Q: A phenylalanine on one strand of this target offers its backbone to an antibody loop. The target is a DUF503 domain-containing protein from Actinomycetota, and the binder is an antibody Fv.

Target sequence: MPAFVCLIEVRLHLNDSHDLKGKRKLLHSLKAQLRQRFGASVAEVDGHDTWQRTTLVCALVGGGDVGRRADDLERHVEARCPDGCIFERDLLSLADIRG

Starting Fv: VH: EVQLVQSGAEVKKPGSSVKVSCKASGGTFRNYAISWVRQAPGQGLEWMGGIVPNFGVINYAQKFQGRVTITADESTSTAYMELSSLRSEDTAVYYCARAGSGRSSSFASWGQGTLVTVSS VL: NFMLTQPHSVSESPGKTVTISCTRSSGGIGGDGVYWYQQRPGSAPTTVIYRDDKRASGVPDRFSGSIDSSSNSASLTISGLKTEDEADYYCQSSSLIKRVIVFGGGTKLTVL

A model of the two together, with the target as the first chain:
Amino acid sequence: MPAFVCLIEVRLHLNDSHDLKGKRKLLHSLKAQLRQRFGASVAEVDGHDTWQRTTLVCALVGGGDVGRRADDLERHVEARCPDGCIFERDLLSLADIRG
Amino acid sequence: EVQLVQSGAEVKKPGSSVKVSCKASGGTFRNYAISWVRQAPGQGLEWMGGIVPNFGVINYAQKFQGRVTITADESTSTAYMELSSLRSEDTAVYYCARAGSGRSSSFASWGQGTLVTVSS
Amino acid sequence: NFMLTQPHSVSESPGKTVTISCTRSSGGIGGDGVYWYQQRPGSAPTTVIYRDDKRASGVPDRFSGSIDSSSNSASLTISGLKTEDEADYYCQSSSLIKRVIVFGGGTKLTVL
Repeated sequence: MPAFVCLIEVRLHLNDSHDLKGKRKLLHSLKAQLRQRFGASVAEVDGHDTWQRTTLVCALVGGGDVGRRADDLERHVEARCPDGCIFERDLLSLADIRG
Repeated sequence: EVQLVQSGAEVKKPGSSVKVSCKASGGTFRNYAISWVRQAPGQGLEWMGGIVPNFGVINYAQKFQGRVTITADESTSTAYMELSSLRSEDTAVYYCARAGSGRSSSFASWGQGTLVTVSS
Repeated sequence: NFMLTQPHSVSESPGKTVTISCTRSSGGIGGDGVYWYQQRPGSAPTTVIYRDDKRASGVPDRFSGSIDSSSNSASLTISGLKTEDEADYYCQSSSLIKRVIVFGGGTKLTVL
């Protein structure tokens, strides 16, 4: 059974709850949910030049269902991002990683 | 739905620059990716780079890094692509294309194209 | 980077079915999705399939898309072929890690 790593980049805009404290609380909660509910490894990788914008990188490891899990993760994030969010994804087999 | 209208054809000399505009109408502008794709005569499609007005430039294709600048003006719902140090090989039709929701690599709507001819 | 390989041309008679393949050289075909674009001579491309198998608005249901993970490929299938389907067809995929968006070389469909 082949194993895959699915990498998901999520770019968020967090407006209207909109001070830095509110941003930190939302991001902390969201990262915890992604870890707990989807088994994702999650890093916040860019504070950008404005506190309203952020990028999360998520990784899921699994077999043939990893794409569906990534879809579920994205829907979860989308429901919590009223100003929209942008997803990019890569799917890598072990052969892809080895080169 | 979303309509993308580009600026008119241009004839340029080698070594100069061109700036093509892409005005969006009929939808939200600020949080959708706009990409630039070119097509040389008789050739296929080639991605150049993209921007999400709300987030900034997504990326430039490595081939064009240093020569291409993509910008957006939310007040006029217009994206721009500027290509500098033009060569005859840059003769092509330049398209803008807008993503659907949720993906920066999706091209849901296309502009009509702008022919740029680089000749001496 | 990766490549998307399409047949250069395909031809088929009206009313028949044609399938255009798109094979990805590295990385999974089903990652960020496969997109298909139709380009008639002298016109801008238009989107026919997005995210593997979903038809764009206004695209007839005789157009369908699919992916095959075992061959790392995508397919565009056009049934009930009509002369108006004569066009160039491009597949497109992307890689987050390589930070690229790649088009296939294009397939010229001729309806005889």

How should I read the comparisons?

A: Every structure and binding change here is a computed prediction, not an observation. That phenylalanine is F87. Target residues carry no prefix, while H: and L: mark the binder's heavy and light chains, each numbered sequentially.

Q: Where does the L:R51L plus L:S95G variant stand relative to the start?

A: Level with it in predicted binding. Leucine gives up the salt bridge from L:R51 to D71, but also removes a positive charge near R89. Glycine drops the serine's hydrogen bond to D90, and L:I97 stops packing against D90. These contacts appear dispensable, or their loss is offset. The start remains the best design so far.

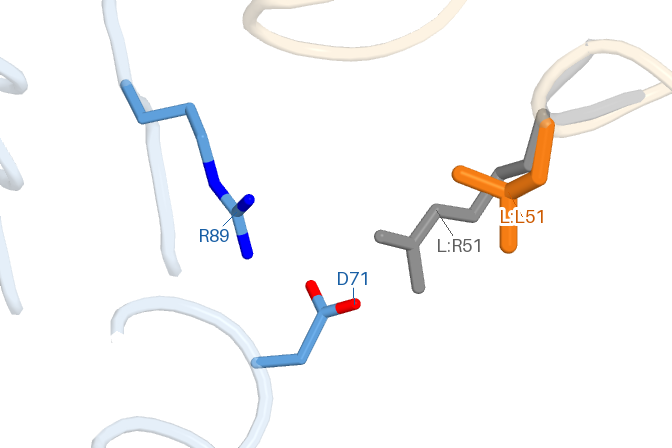
L:R51L near D71 and R89, with the old side chain gray, the new one orange and target residues blue. Dashes in these pictures mark polar contacts in a single prediction; only those that persist from model to model count as bonds in the text.

Q: Should H:G102W go into affinity maturation?

A: No, it is predicted to undermine binding severely. This CDR-H3 glycine makes the backbone hydrogen bond with F87, and the tryptophan variant has no reliable bound arrangement. Such a close backbone approach probably leaves no room for a large ring.

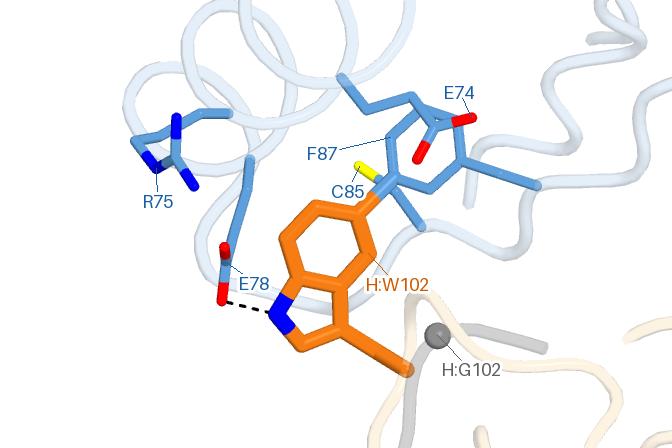
H:G102W with target residues E74, E78, C85 and F87.

Q: Does H:F55Y make a better or a worse binder?

A: Neither; predicted binding stays comparable. In CDR-H2, phenylalanine lies against R11, L12, H13, R53 and I86. Tyrosine trades H13 and I86 for H48 and makes a backbone hydrogen bond to R53. Elsewhere, L:R24 loses its salt bridge to D90, and L:D32 nears the similarly charged E88. Either ring seems to suit this patch, and phenylalanine stays.

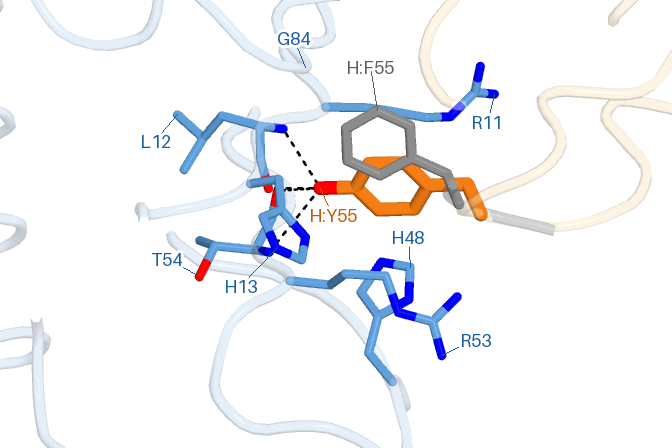
H:F55Y among target residues R11, L12, H13, H48 and R53.

Q: Would L:G28A hurt how the binder sticks?

A: No real effect is expected. Alanine keeps this CDR-L1 position's backbone hydrogen bond with L91, adds packing there and bonds to D96 through its backbone. Meanwhile, the L:R24 bridge to D90 and the L:D32 bond to the R89 backbone disappear. Gains and losses may cancel, and the mutation is not kept.

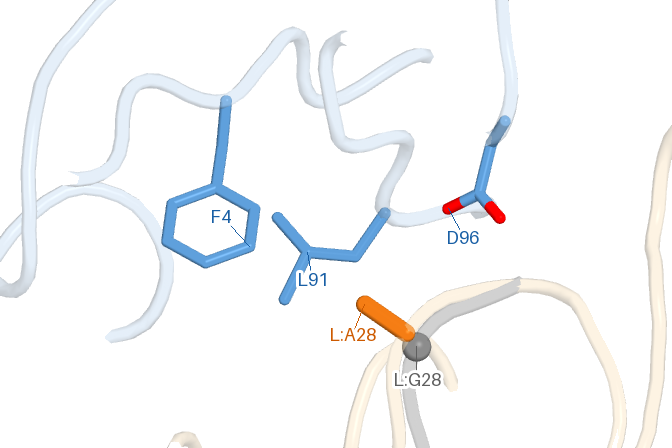
L:G28A beside target residues F4, L91 and D96.

Q: Does H:N54D with H:F55I keep, gain or lose binding?

A: It is predicted to lose binding. H:N54 normally hydrogen-bonds to H13 and, through its backbone, to R53, next to the broad aromatic contact of H:F55. The variant cannot be placed with confidence. The added charge or the missing ring could be responsible, but this step cannot separate them.

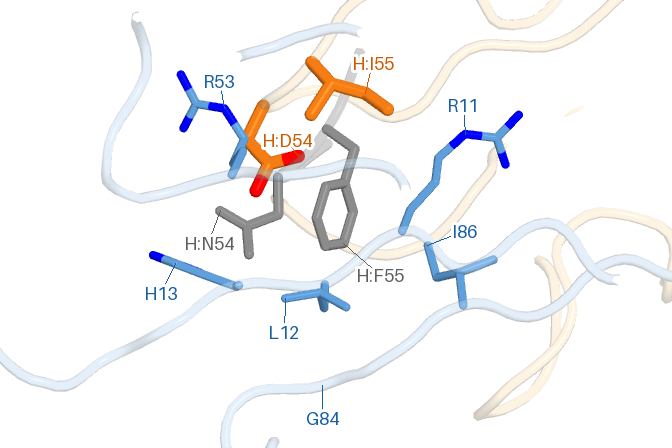
H:N54D and H:F55I with target residues R11, H13, R53 and I86.

Q: Can I order H:N31T with L:R51K without worrying about losing binding?

A: Yes, modelled binding holds steady. Threonine in CDR-H1 loses the asparagine's hydrogen bond to the D83 backbone and only grazes D83 and I86. Lysine in CDR-L2 finds no lasting contact, again suggesting that the D71 bridge is optional. Neither mutation is carried forward.

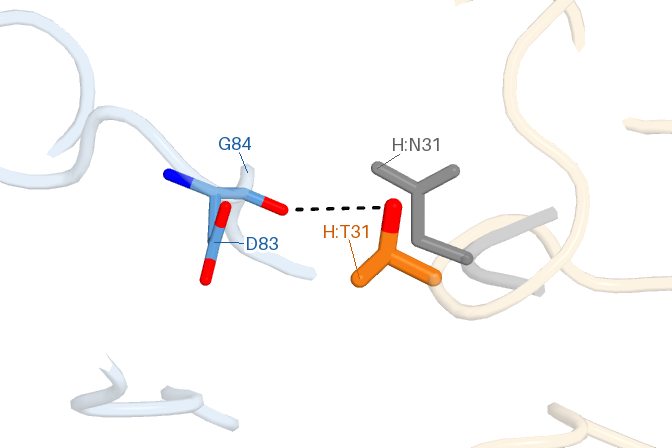
H:N31T near target residues D83 and G84.

Q: Where does L:G31Q stand against the best design so far?

A: Far behind, by prediction. This CDR-L1 glycine only brushes R89 and L91, yet the glutamine variant has no dependable docked structure. Contacts alone don't explain that. The loop may need glycine's small size or its backbone flexibility.

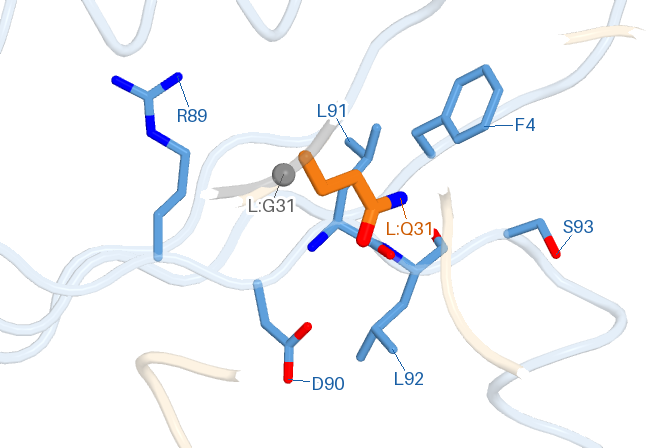
L:G31Q laid onto the earlier design's pose, near target residues F4, R89, D90 and L91.

Q: Do H:G102F and L:S95K, taken together, belong in a maturation round?

A: No, the pair is expected to weaken binding. The original residues hydrogen-bond to F87 and D90, respectively, and the variant's placement is too uncertain to show what survives. Crowding at H:G102 would fit the tryptophan result, though the lysine may contribute.

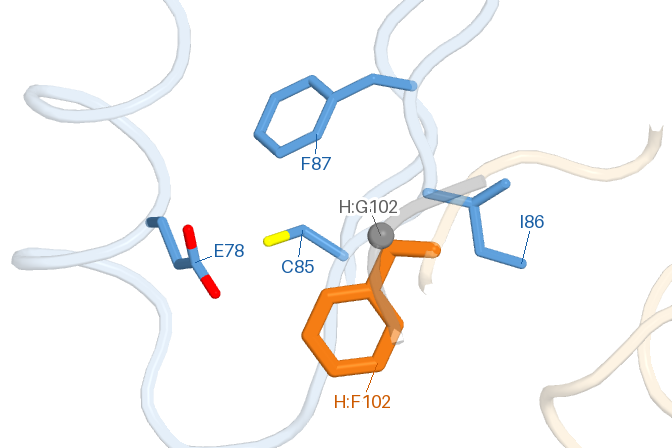
H:G102F with target residues E78, C85, I86 and F87.

Q: Is the binder better or worse with H:R30K and H:R103S?

A: Worse, in the predictions. H:R30 hardly reaches H13, whereas H:R103 forms a salt bridge with E74 and a hydrogen bond to the F87 backbone, despite lying near the positive R89. No trustworthy pose emerges for the variant. Losing the CDR-H3 arginine is the likelier cause, but it is not tested alone.

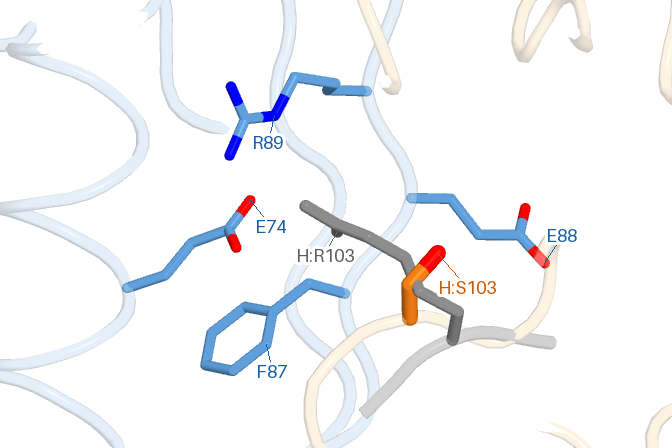
H:R103S beside target residues E74, F87, E88 and R89.

Q: Would H:R30S with H:N54L hurt binding?

A: No, the pair is predicted to help. Leucine replaces the hydrogen bond to H13 with packing and keeps the backbone bond to R53, while serine has no stable contact. H:V57 now meets R11, L:D32 rests against E88, and L:R51 bridges to E74. Lost are the H:N31 bond to D83, H:F55 packing against R53 and the L:R24 bridge to D90.

The histidine ring may favor a nonpolar neighbor, although neither mutation can take sole credit. Both enter the best design so far.

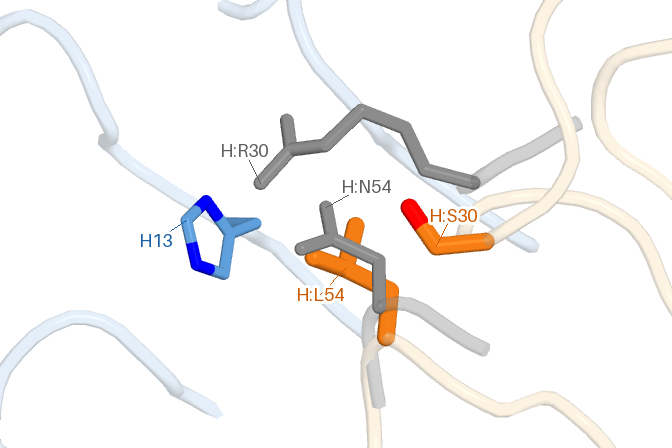
H:N54L and H:R30S with target residue H13.

Q: On that background, does H:S101K keep, gain or lose binding?

A: It is expected to gain, and it is carried forward. Serine and lysine both make only marginal contact with E78, so the contacts don't explain the improvement. A longer-range attraction between this CDR-H3 lysine and the acidic helix bearing E74 and E78 is plausible.

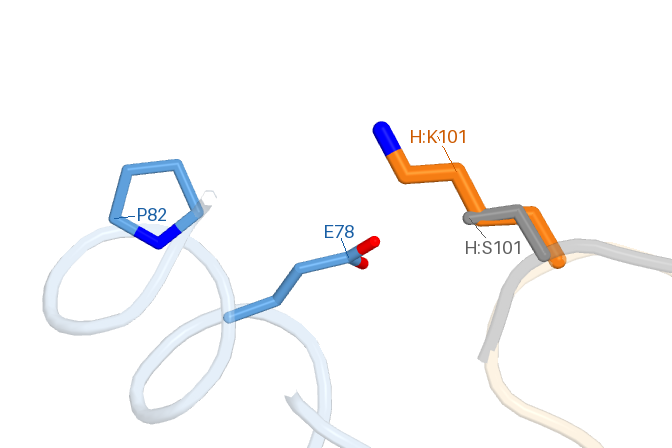
H:S101K near target residues E78 and P82.

Q: Is L:S95R safe to order without losing binding?

A: No, computed binding drops. In the current design this CDR-L3 serine only skims D90, and arginine does no more, despite its complementary charge. Nearby L:I97 loses its packing against D90 and L92, suggesting that the larger side chain disturbs the loop's fit. Serine stays.

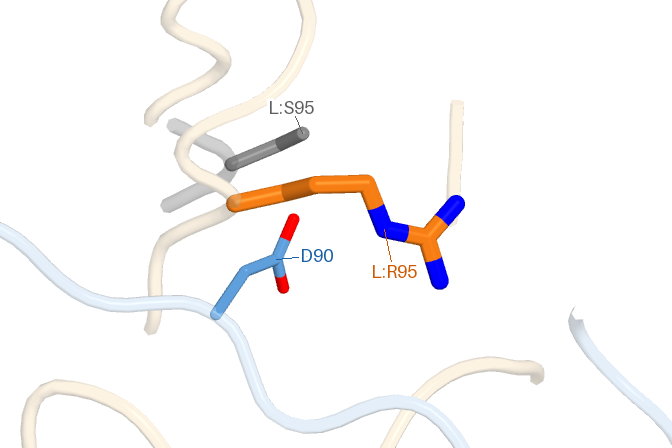
L:S95R beside target residue D90.

Q: How does H:N31K compare with the best design so far?

A: They are level in predicted binding. The asparagine now makes just glancing contact with D83 and I86, and lysine with I86 alone. There seems little to gain or lose at this peripheral position, so asparagine is retained.

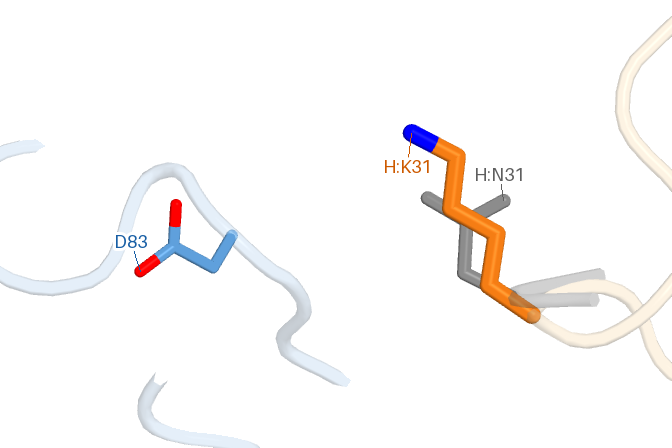
H:N31K near target residue D83.

Q: Should L:R51H with L:S95Y go forward for maturation?

A: No, together they lower modelled binding. Histidine loses the D71 bridge and scarcely contacts D71 or R89. Tyrosine settles against D90 and L92, but L:L96 loses packing with E9 and R89, as does L:D32 with E88. Since other L:R51 replacements are tolerated, bulk at L:S95 is the stronger suspect, though the pair leaves that unproven.

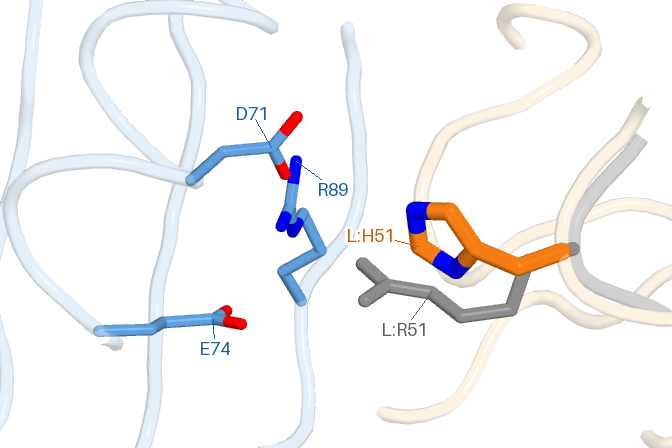
L:R51H with target residues D71, E74 and R89.

Q: Does L:G28E turn this into a better or a worse binder?

A: A better one, by prediction. Glutamate preserves the backbone bond with L91, lies against F4, L91, L92 and D96, and hydrogen-bonds to S93. These additions apparently outweigh both the nearby negative charge of D96 and the loss of a salt bridge from L:R99 to E9. The mutation joins the best design so far.

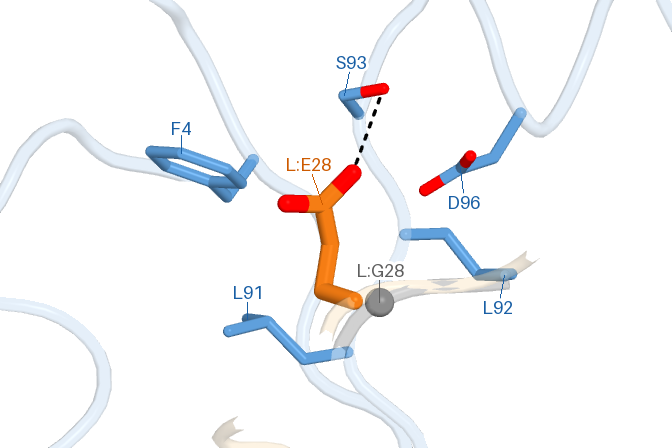
L:G28E among target residues F4, L91, L92, S93 and D96.

Q: Would L:E28D hurt its hold on the target?

A: Yes, it is predicted to hurt. Aspartate retains the backbone bond and packing with L91, but loses the contacts with F4, L92, S93 and D96. The L:R99 bridge to E9 returns without making up the difference. With the same charge on a side chain one carbon shorter, this points to reach as glutamate's advantage. Glutamate stays.

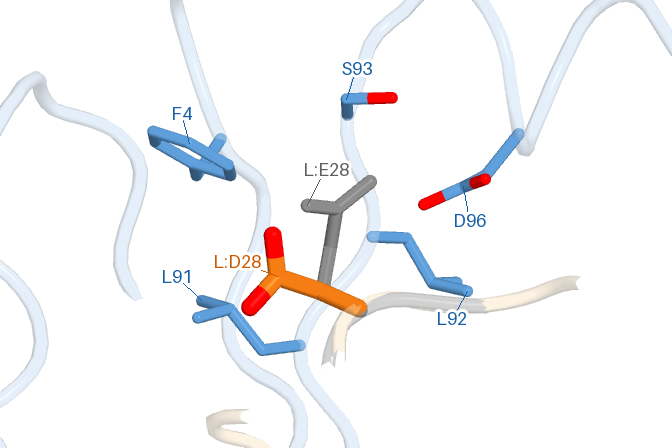
L:E28D with target residues F4, L91, L92, S93 and D96.

Q: Is H:N31K with L:I97Y expected to keep, gain or lose binding?

A: It is expected to lose binding. In CDR-L3, isoleucine nestles against L7, D90 and L92. Tyrosine keeps the packing and backbone bond at D90 but leaves both leucines, while H:R103 gains a bond to the F87 backbone. The lysine merely brushes G84 and I86. Because H:N31K alone is neutral, the lost hydrophobic contact of L:I97 probably explains the drop. Neither mutation is kept.

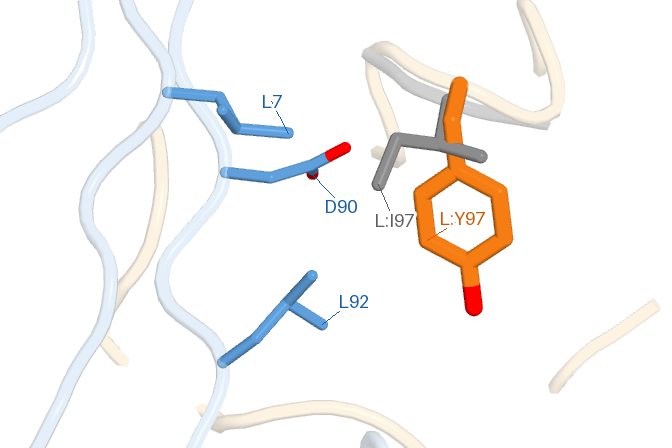
L:I97Y beside target residues L7, D90 and L92.

Q: Which design is best overall?

A: The one carrying H:R30S, H:N54L, H:S101K and L:G28E. Its predicted binding is far better than the start's, and its interface is modelled with confidence.

Its sequence: VH: EVQLVQSGAEVKKPGSSVKVSCKASGGTFSNYAISWVRQAPGQGLEWMGGIVPLFGVINYAQKFQGRVTITADESTSTAYMELSSLRSEDTAVYYCARAGKGRSSSFASWGQGTLVTVSS VL: NFMLTQPHSVSESPGKTVTISCTRSSGEIGGDGVYWYQQRPGSAPTTVIYRDDKRASGVPDRFSGSIDSSSNSASLTISGLKTEDEADYYCQSSSLIKRVIVFGGGTKLTVL

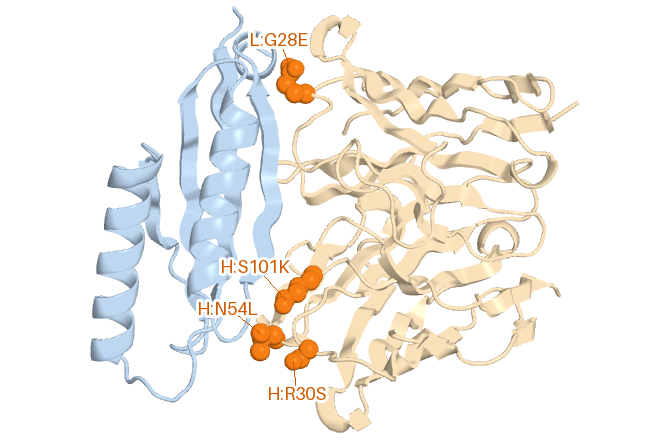
The whole final complex, with the target pale blue, the binder pale orange and side chains that differ from the start as orange spheres.

Q: What does this target want from a binder?

A: The predictions favor backbone pairing with the target strand at two points, H:G102 with F87 and L:E28 with L91. Glutamate at the latter also reaches F4 and S93, which alanine and aspartate do not. Between those points, H:S104 hydrogen-bonds to E88, and the backbones of L:L96 and L:I97 bond to D90.

They also favor nonpolar packing on either side. In the heavy chain, that means H:L54 against H13 and an aromatic ring at H:F55 against R11 and L12. In the light chain, it means aliphatic L:L96 and L:I97 over L7, with the isoleucine also covering L92. Positive side chains at H:K101 and H:R103 appear to suit the acidic helix, whereas H:N31 and L:R51 tolerate some substitution.

The predictions argue against large side chains at H:G102, L:G31 and L:S95, tyrosine at L:I97 and shortening L:E28. A nearby opposite charge is not reason enough for a mutation, since fit seems to matter more at both L:S95 and L:E28.